# Side-chain substitutions in a minibinder for a DNA methyltransferase

The target is a bacterial methylated-DNA--protein-cysteine methyltransferase.

Target sequence: MTVPNLFEQVYGLVRQVPSGRVVTYGQVAWALGRPRIARQVGWAMRACPNDVPWHRVVNGQGRLSTRPKIGNVNPQRMLLEAEGVHFELDGRIDLVVYGWDGWQQG

Starting binder sequence: MSKEELKREIRKALREYEKDMKRKVKEVKENPKVSPEDLMEILNEVLKFLEIKGIAEAEIDDMDIEELEFMLEGIKAMHKRLRRMYREIMERAQ

Predicted complex (target, then binder):
């Protein structure tokens, strides 16, 4: 019997984040009981399977990753806007409004 | 493992993935029975690997042991996923 590796455990948590909500890299790390791996959560999001809603993971300031854009388009922003997430003028997401804390309920 | 052993294993895992990926992508691209959707799937997988390779090449000497272990585990998991994806694509293309 095998225990899921850390990448798979991260993916499992992120799959639970509902449409229109976001979590931070730190929240994912804390939900795993590993508060120091937020950076590695970021690596996992860049390498994740297609069914993982990586776009719903943002930094602690509510800002998106600085990944290269395609034609001045940030795909993470487009995906979140399609889910009803509003961006502030400075490009941040209001984590009070859109932050999700569902793992803490379990 | 020591940091230096982990770095060597990471570099080895990256090379093994890249060699295997180049062969598999070529075979998929040259098979006329592979759907455009399946070709896009494996090419997207390649893009994910290139992101991880770039992180490793830029940062490996600054990673601590936990980060190195996570990176190595991740590369190996990506390689298993590539092999599974390739097998499934080629089975559908028969």
């Amino acid at each position: 019997m095998t225990v899921p590796n850390l990448f798979e455990q991260v993916y499992g948590l992120v799959r639970q984040v509902p449409s229109g909500r976001v979590v931070t890299y730190g929240q994912v790390a804390w939900a795993l009981g590993r508060p120091r791996i937020a950076r590695q959560v970021g690596w996992a999001m860049r390498a994740c399977p297609n069914d993982v809603p990586w776009h719903r993971v943002v930094n602690g300031q509510g800002r998106l990753s600085t990944r290269p854009k395609i034609g001045n388009v940030n795909p993470q922003r487009m995906l979140l806007e399609a889910e009803g997430v509003h961006f502030e003028l400075d490009g941040r997401i209001d984590l009070v409004v859109y932050g999700w804390d569902g793992w803490q309920q379990g | 493992m020591s940091k230096e052993e982990l770095k060597r294993e990471i570099r080895k895992a990256l090379r093994e993935y890249e060699k295997d990926m180049k062969r598999k992508v070529k075979e998929v691209k040259e098979n006329p029975k592979v759907s455009p959707e399946d070709l896009m799937e494996i090419l997207n997988e390649v893009l994910k690997f290139l992101e991880i390779k770039g992180i490793a090449e830029a940062e490996i000497d600054d990673m601590d042991i936990e980060e190195l272990e996570f990176m190595l585990e991740g590369i190996k998991a990506m390689h298993k996923r590539l092999r599974r994806m390739y097998r499934e694509i080629m089975e559908r293309a028969q």

Every structure and binding outcome here is a computed prediction, with nothing measured.

## Design 1

Q: What happens when R81A shortens an arginine on the binder's third helix?

A: Predicted binding is far weaker, and the starting sequence remains the baseline. R81 donates a hydrogen bond to the backbone of target A47 and rests against target P49. Alanine has neither the reach nor a side-chain donor, which may be why the binder can no longer be placed reliably.

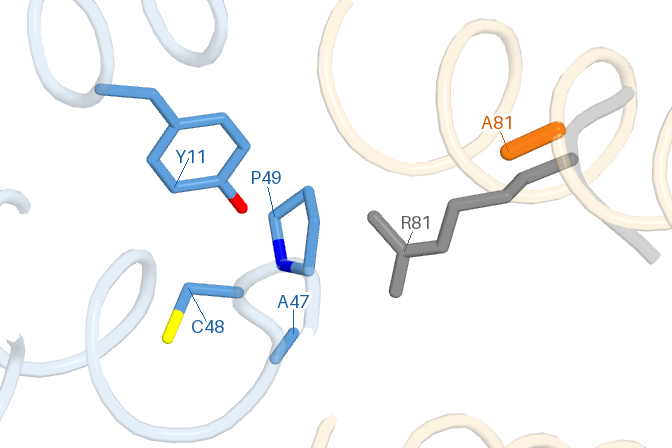
R81A near target Y11, A47, C48 and P49, with the old side chain in gray, the new one in orange and target residues in blue. These views use one predicted model apiece and draw its polar contacts as dashes; the text follows the consensus of the predictions, so the two can differ.

## Design 2

Q: How does K48Q, on the binder's second helix, compare with the baseline?

A: It underperforms badly in silico and is dropped. K48 lies against target A47 and hydrogen-bonds to target N50 and the C48 backbone. With glutamine, no dependable complex emerges, suggesting that a shorter, neutral amide cannot stand in for lysine at this target loop.

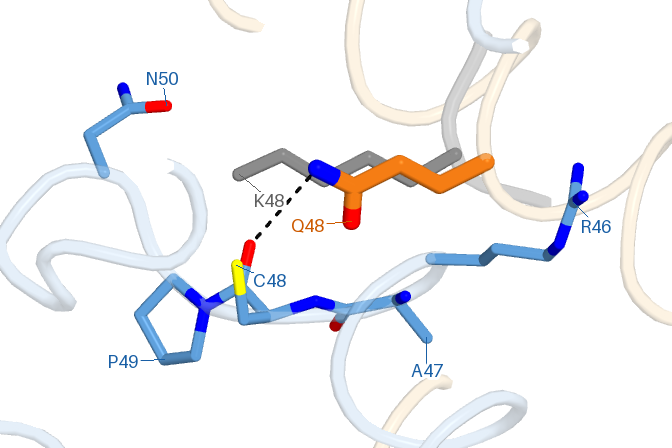
K48Q beside target R46, A47, C48, P49 and N50.

## Design 3

Q: E73D shortens an acidic side chain on binder helix 3. What is the effect?

A: Predicted binding is essentially unchanged, so the baseline keeps E73. Either acid touches target N5. Binder E66 and F70 gain contact with target I37, and binder E67 gains a hydrogen bond to target Q40, without evident benefit.

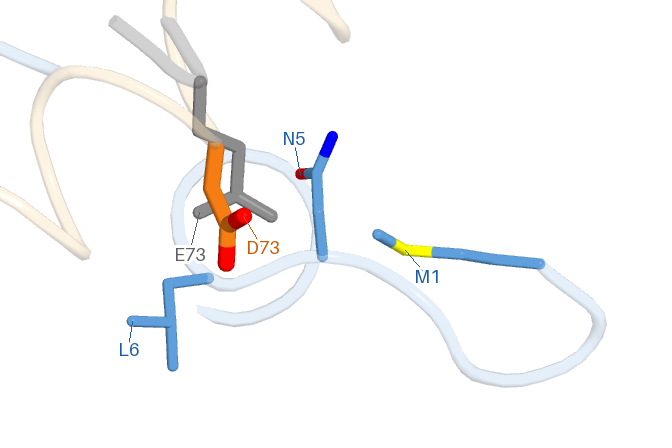
E73D with target M1, N5 and L6.

## Design 4

Q: What follows from combining E51D on binder helix 2 with E67Q on helix 3?

A: Predicted binding is improved, and both substitutions enter the baseline. The shorter D51 preserves the salt bridge to target R46. Q67 stays against target Q40 and W43 but, being neutral, gives up the salt bridge to target R39. These contacts do not explain the gain, and this design alone cannot assign it to either substitution.

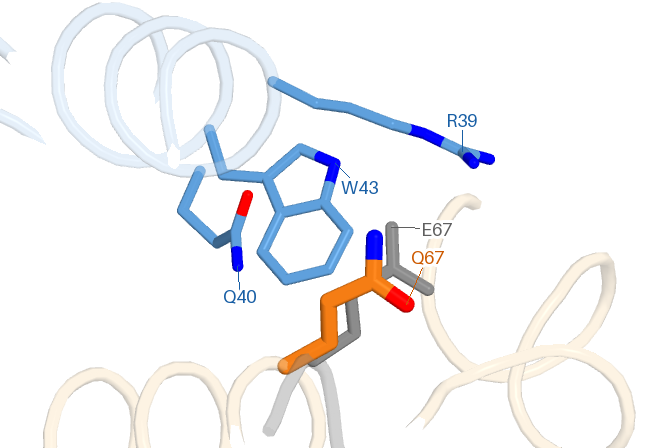
E67Q with target R39, Q40 and W43.

## Design 5

Q: What does E41D do on binder helix 2?

A: It performs about like the baseline in silico and is not adopted. Both acids only graze target N50, so side-chain length probably matters little here.

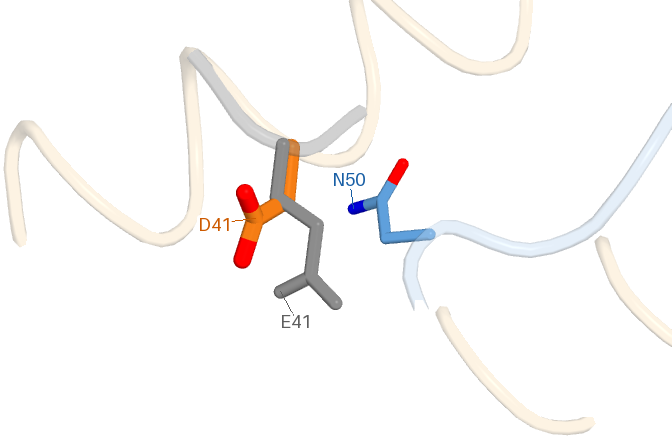
E41D near target N50.

## Design 6

Q: Q67E restores the binder's original glutamate while retaining D51. How does it fare?

A: Predicted binding stays about level, and the baseline keeps Q67. Glutamate recovers the salt bridge to target R39 and still touches W43, but loses target Q40. Binder I52 also loses contact with target W43. Since the reversal makes little difference, E51D is the likelier source of the gain in design 4.

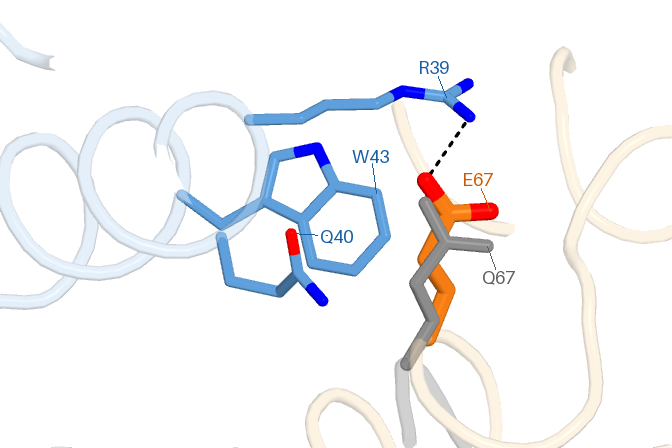
Q67E alongside target R39, Q40 and W43.

## Design 7

Q: What is the result of pairing M63W, in a binder loop, with R81I on helix 3?

A: The pair is expected to reduce affinity sharply and is discarded. In the baseline, M63 touches target W43 and R81 engages target A47 and P49, whereas the variant has no trustworthy bound arrangement. Isoleucine cannot supply arginine's hydrogen bond, echoing design 1, but the bulky tryptophan may also contribute.

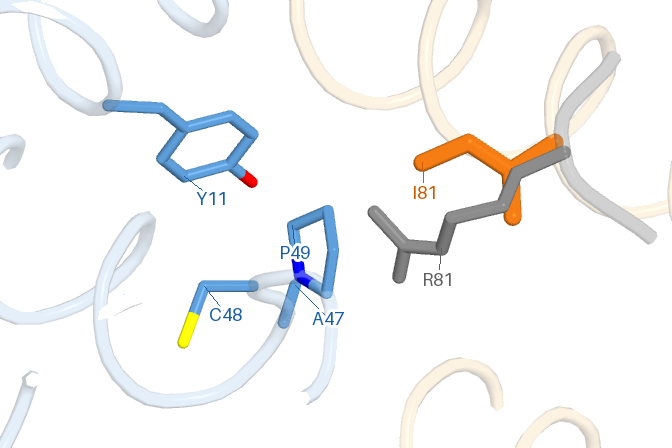
R81I near target Y11, A47, C48 and P49.

## Design 8

Q: E41P puts a proline into binder helix 2. What happens?

A: Predicted binding is effectively unchanged, and E41 stays. The faint contact with target N50 gives way to no persistent contact at all. Proline often disrupts helices, but appears tolerated at this peripheral position.

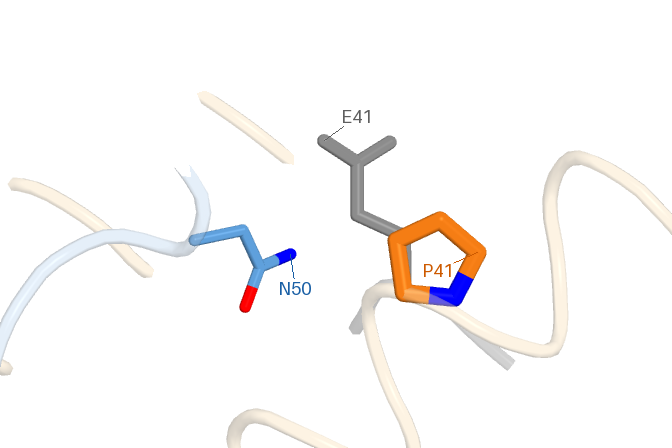
E41P near target N50.

## Design 9

Q: How does the binder respond to E59Y on helix 2 together with M78I on helix 3?

A: Predicted binding is greatly reduced, so neither is kept. Tyrosine trades the salt bridge to target R39 for a hydrogen bond and lies against target R39 and W43. I78 touches target A47, as methionine does. Elsewhere, binder Q67 loses target W43, while binder E66 pairs with target R36 and binder F70 reaches target I37. The lost charge or the branched isoleucine could be responsible, but their effects cannot be separated.

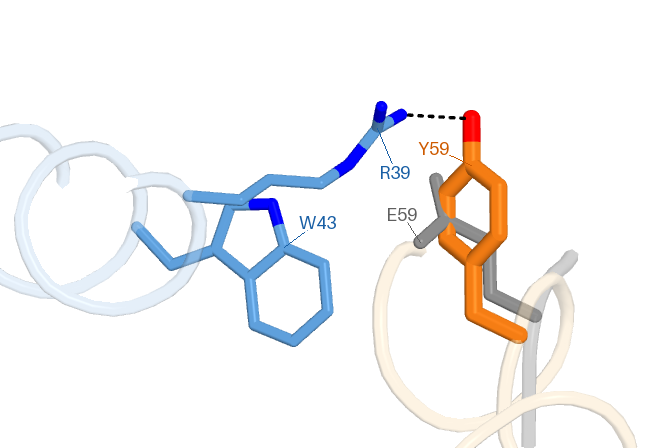
E59Y with target R39 and W43.

## Design 10

Q: G74L replaces a glycine on binder helix 3 with leucine. What is the outcome?

A: This design outperforms the baseline in silico and replaces it. Glycine scarcely reaches target F7, whereas leucine nestles among target F7, W43, A44 and A47. It probably fills a vacant hydrophobic space between the target's helices. Binder A77 also comes into contact with target F7.

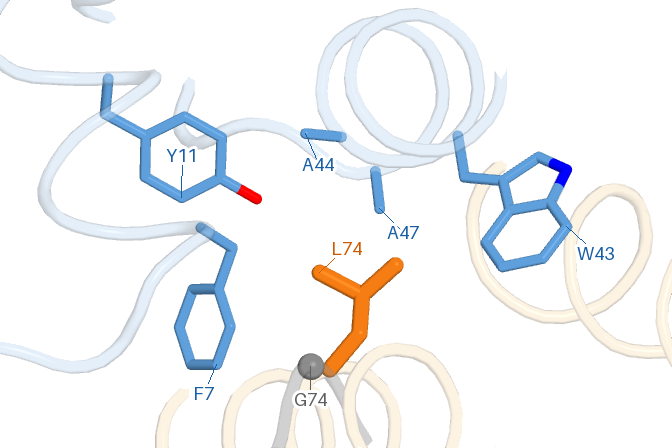
G74L among target F7, Y11, W43, A44 and A47.

## Design 11

Q: What comes of A77G, which removes a methyl group one turn farther along that helix?

A: Predicted binding is stronger, and G77 joins the baseline. Alanine sits against target F7, while glycine only brushes it. The contacts offer no clear reason for the improvement.

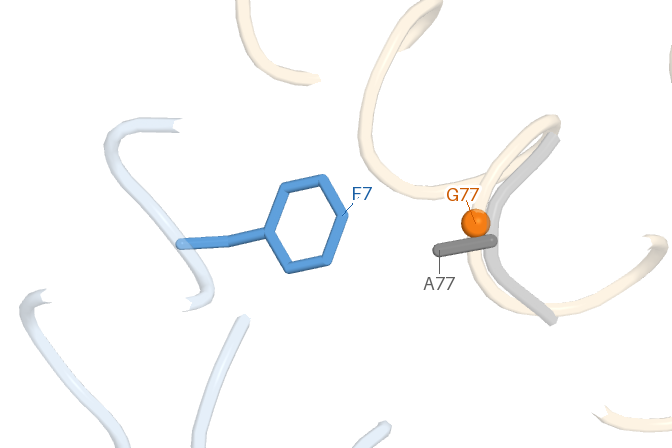
A77G beside target F7.

## Design 12

Q: D51R reverses a charge on binder helix 2. How does this compare?

A: Predicted binding is about the same, and the baseline retains D51. Aspartate forms a salt bridge with target R46, while arginine hydrogen-bonds to that residue's backbone. Binder N44 also loses its hydrogen bond to target N50. Neither lost interaction seems indispensable, though the new bond may compensate.

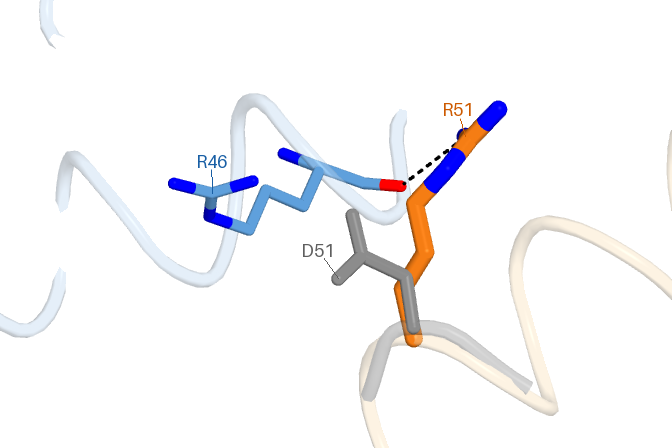
D51R beside target R46.

## Design 13

Q: What do I55L on binder helix 2 and L74A on helix 3 do together?

A: They underperform by a wide margin in silico, leaving the baseline in place. L55 keeps isoleucine's contact with target W43, although binder I52 loses its own. A74 withdraws from target W43, A44 and A47 and hardly meets F7. Emptying that space is a plausible cause given design 10, but I55L may share the responsibility.

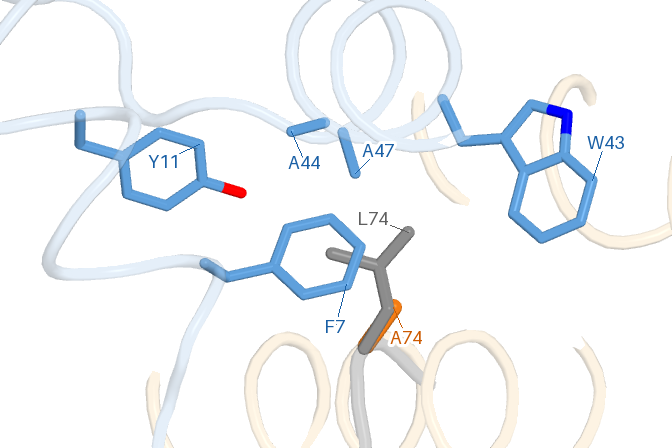
L74A among target F7, Y11, W43, A44 and A47.

## Design 14

Q: E73Q swaps an acid for an amide on binder helix 3. What is the effect?

A: Expected affinity hardly moves, so E73 remains. Both side chains lean on target F7, a contact that apparently does not depend on charge.

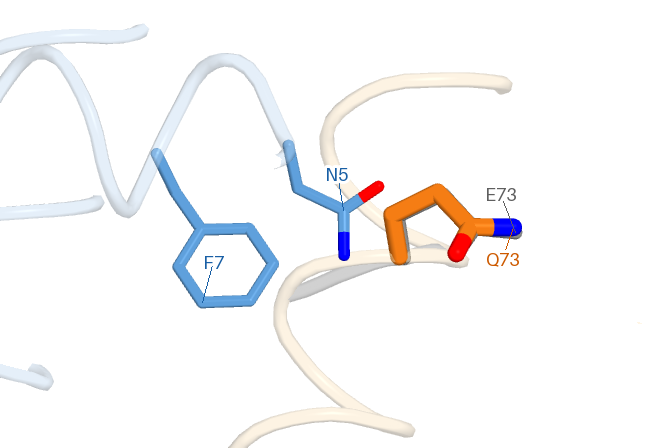
E73Q with target N5 and F7.

## Design 15

Q: How does K48M on binder helix 2 fare alongside F70W on helix 3?

A: Predicted binding is much weaker, and both are set aside. M48 touches target A47 but cannot make lysine's hydrogen bonds to target C48 and N50, and binder N44 loses its bond to N50 too. W70 retains target L6, F7, Q40 and W43, adds V3 and I37, and loses A44. Binder E73 shifts from target F7 to V3 and P4, and binder Q67 leaves target Q40. Design 2 makes the missing lysine a suspect, though the tryptophan's own effect is unknown.

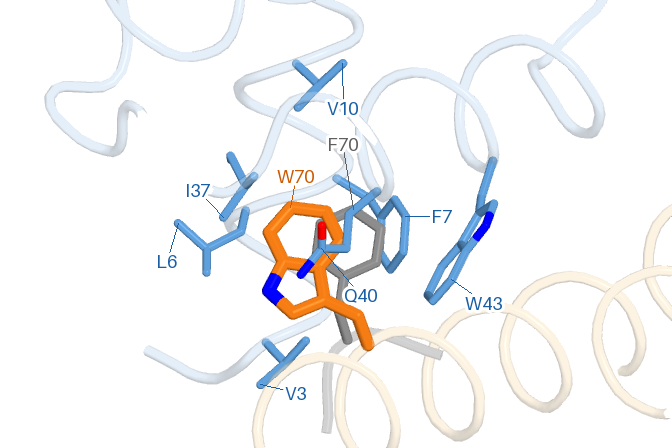
F70W among target V3, L6, F7, V10, I37, Q40 and W43.

## Design 16

Q: What happens when L74E places an acid on binder helix 3?

A: The substitution is expected to reduce affinity, so leucine stays. Glutamate still touches target F7 and A47, and hydrogen-bonds to target Y11 and the A44 backbone, but loses target W43. The new bonds probably do not repay the cost of putting a charge in largely nonpolar surroundings.

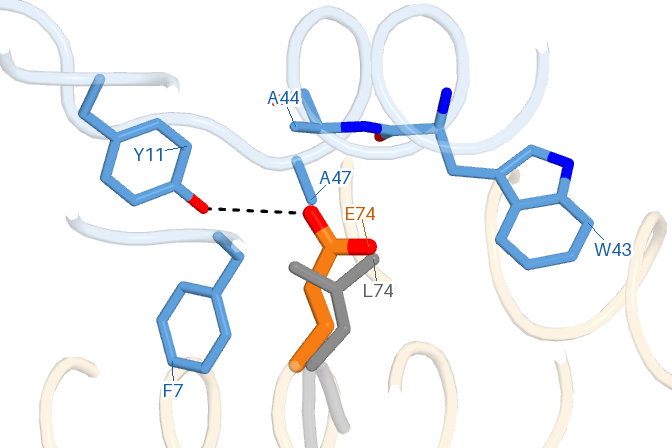
L74E among target F7, Y11, W43, A44 and A47.

## Design 17

Q: E66H introduces a histidine early in binder helix 3. What results?

A: Predicted binding is roughly unchanged, and the baseline keeps E66. Glutamate only skims target I37 and Q40, and histidine just grazes Q40, so this position seems to contribute little.

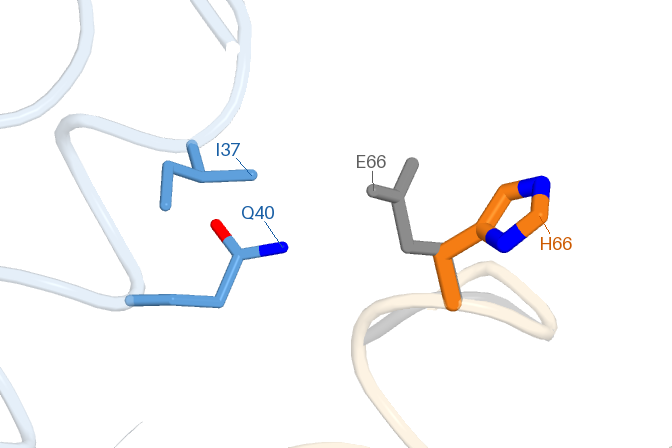
E66H near target I37 and Q40.

## The best design and what the target favors

Design 11 is the best overall. It carries E51D, E67Q, G74L and A77G, and its predicted binding is far stronger than that of the starting binder.

Final binder sequence: MSKEELKREIRKALREYEKDMKRKVKEVKENPKVSPEDLMEILNEVLKFLDIKGIAEAEIDDMDIEQLEFMLELIKGMHKRLRRMYREIMERAQ

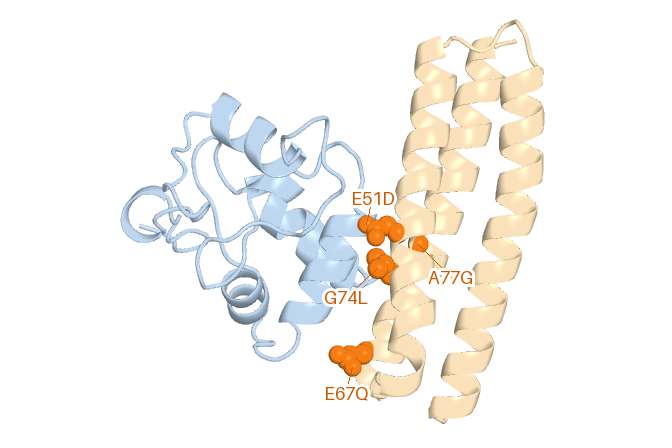
The whole final complex, with the target in pale blue, the binder in pale orange and side chains that differ from the start as orange spheres.

The predictions favor a hydrophobic cover over target F7, W43, A44 and A47, supplied by binder I52, I55, M63, F70, M71, L74 and M78. The clearest evidence is at binder position 74, where leucine is preferred to both glycine and glutamate. Beside this patch, they favor the long, positively charged donors K48 and R81 on the binder, which reach the target backbone at C48 and A47 respectively.

Binder D51 and E59 pair with target R46 and R39. Aspartate appears preferable to glutamate at 51, although arginine does about as well, and the need for an acid at 59 is not tested alone. Glycine is favored over alanine at binder position 77 for unclear reasons, while positions 41, 66, 67 and 73 tolerate the alternatives tried.

The predictions argue against replacing binder K48 or R81 and against leaving position 74 small or acidic. They also counsel caution with larger aromatics at binder positions 59, 63 and 70, though each is tried only alongside another substitution.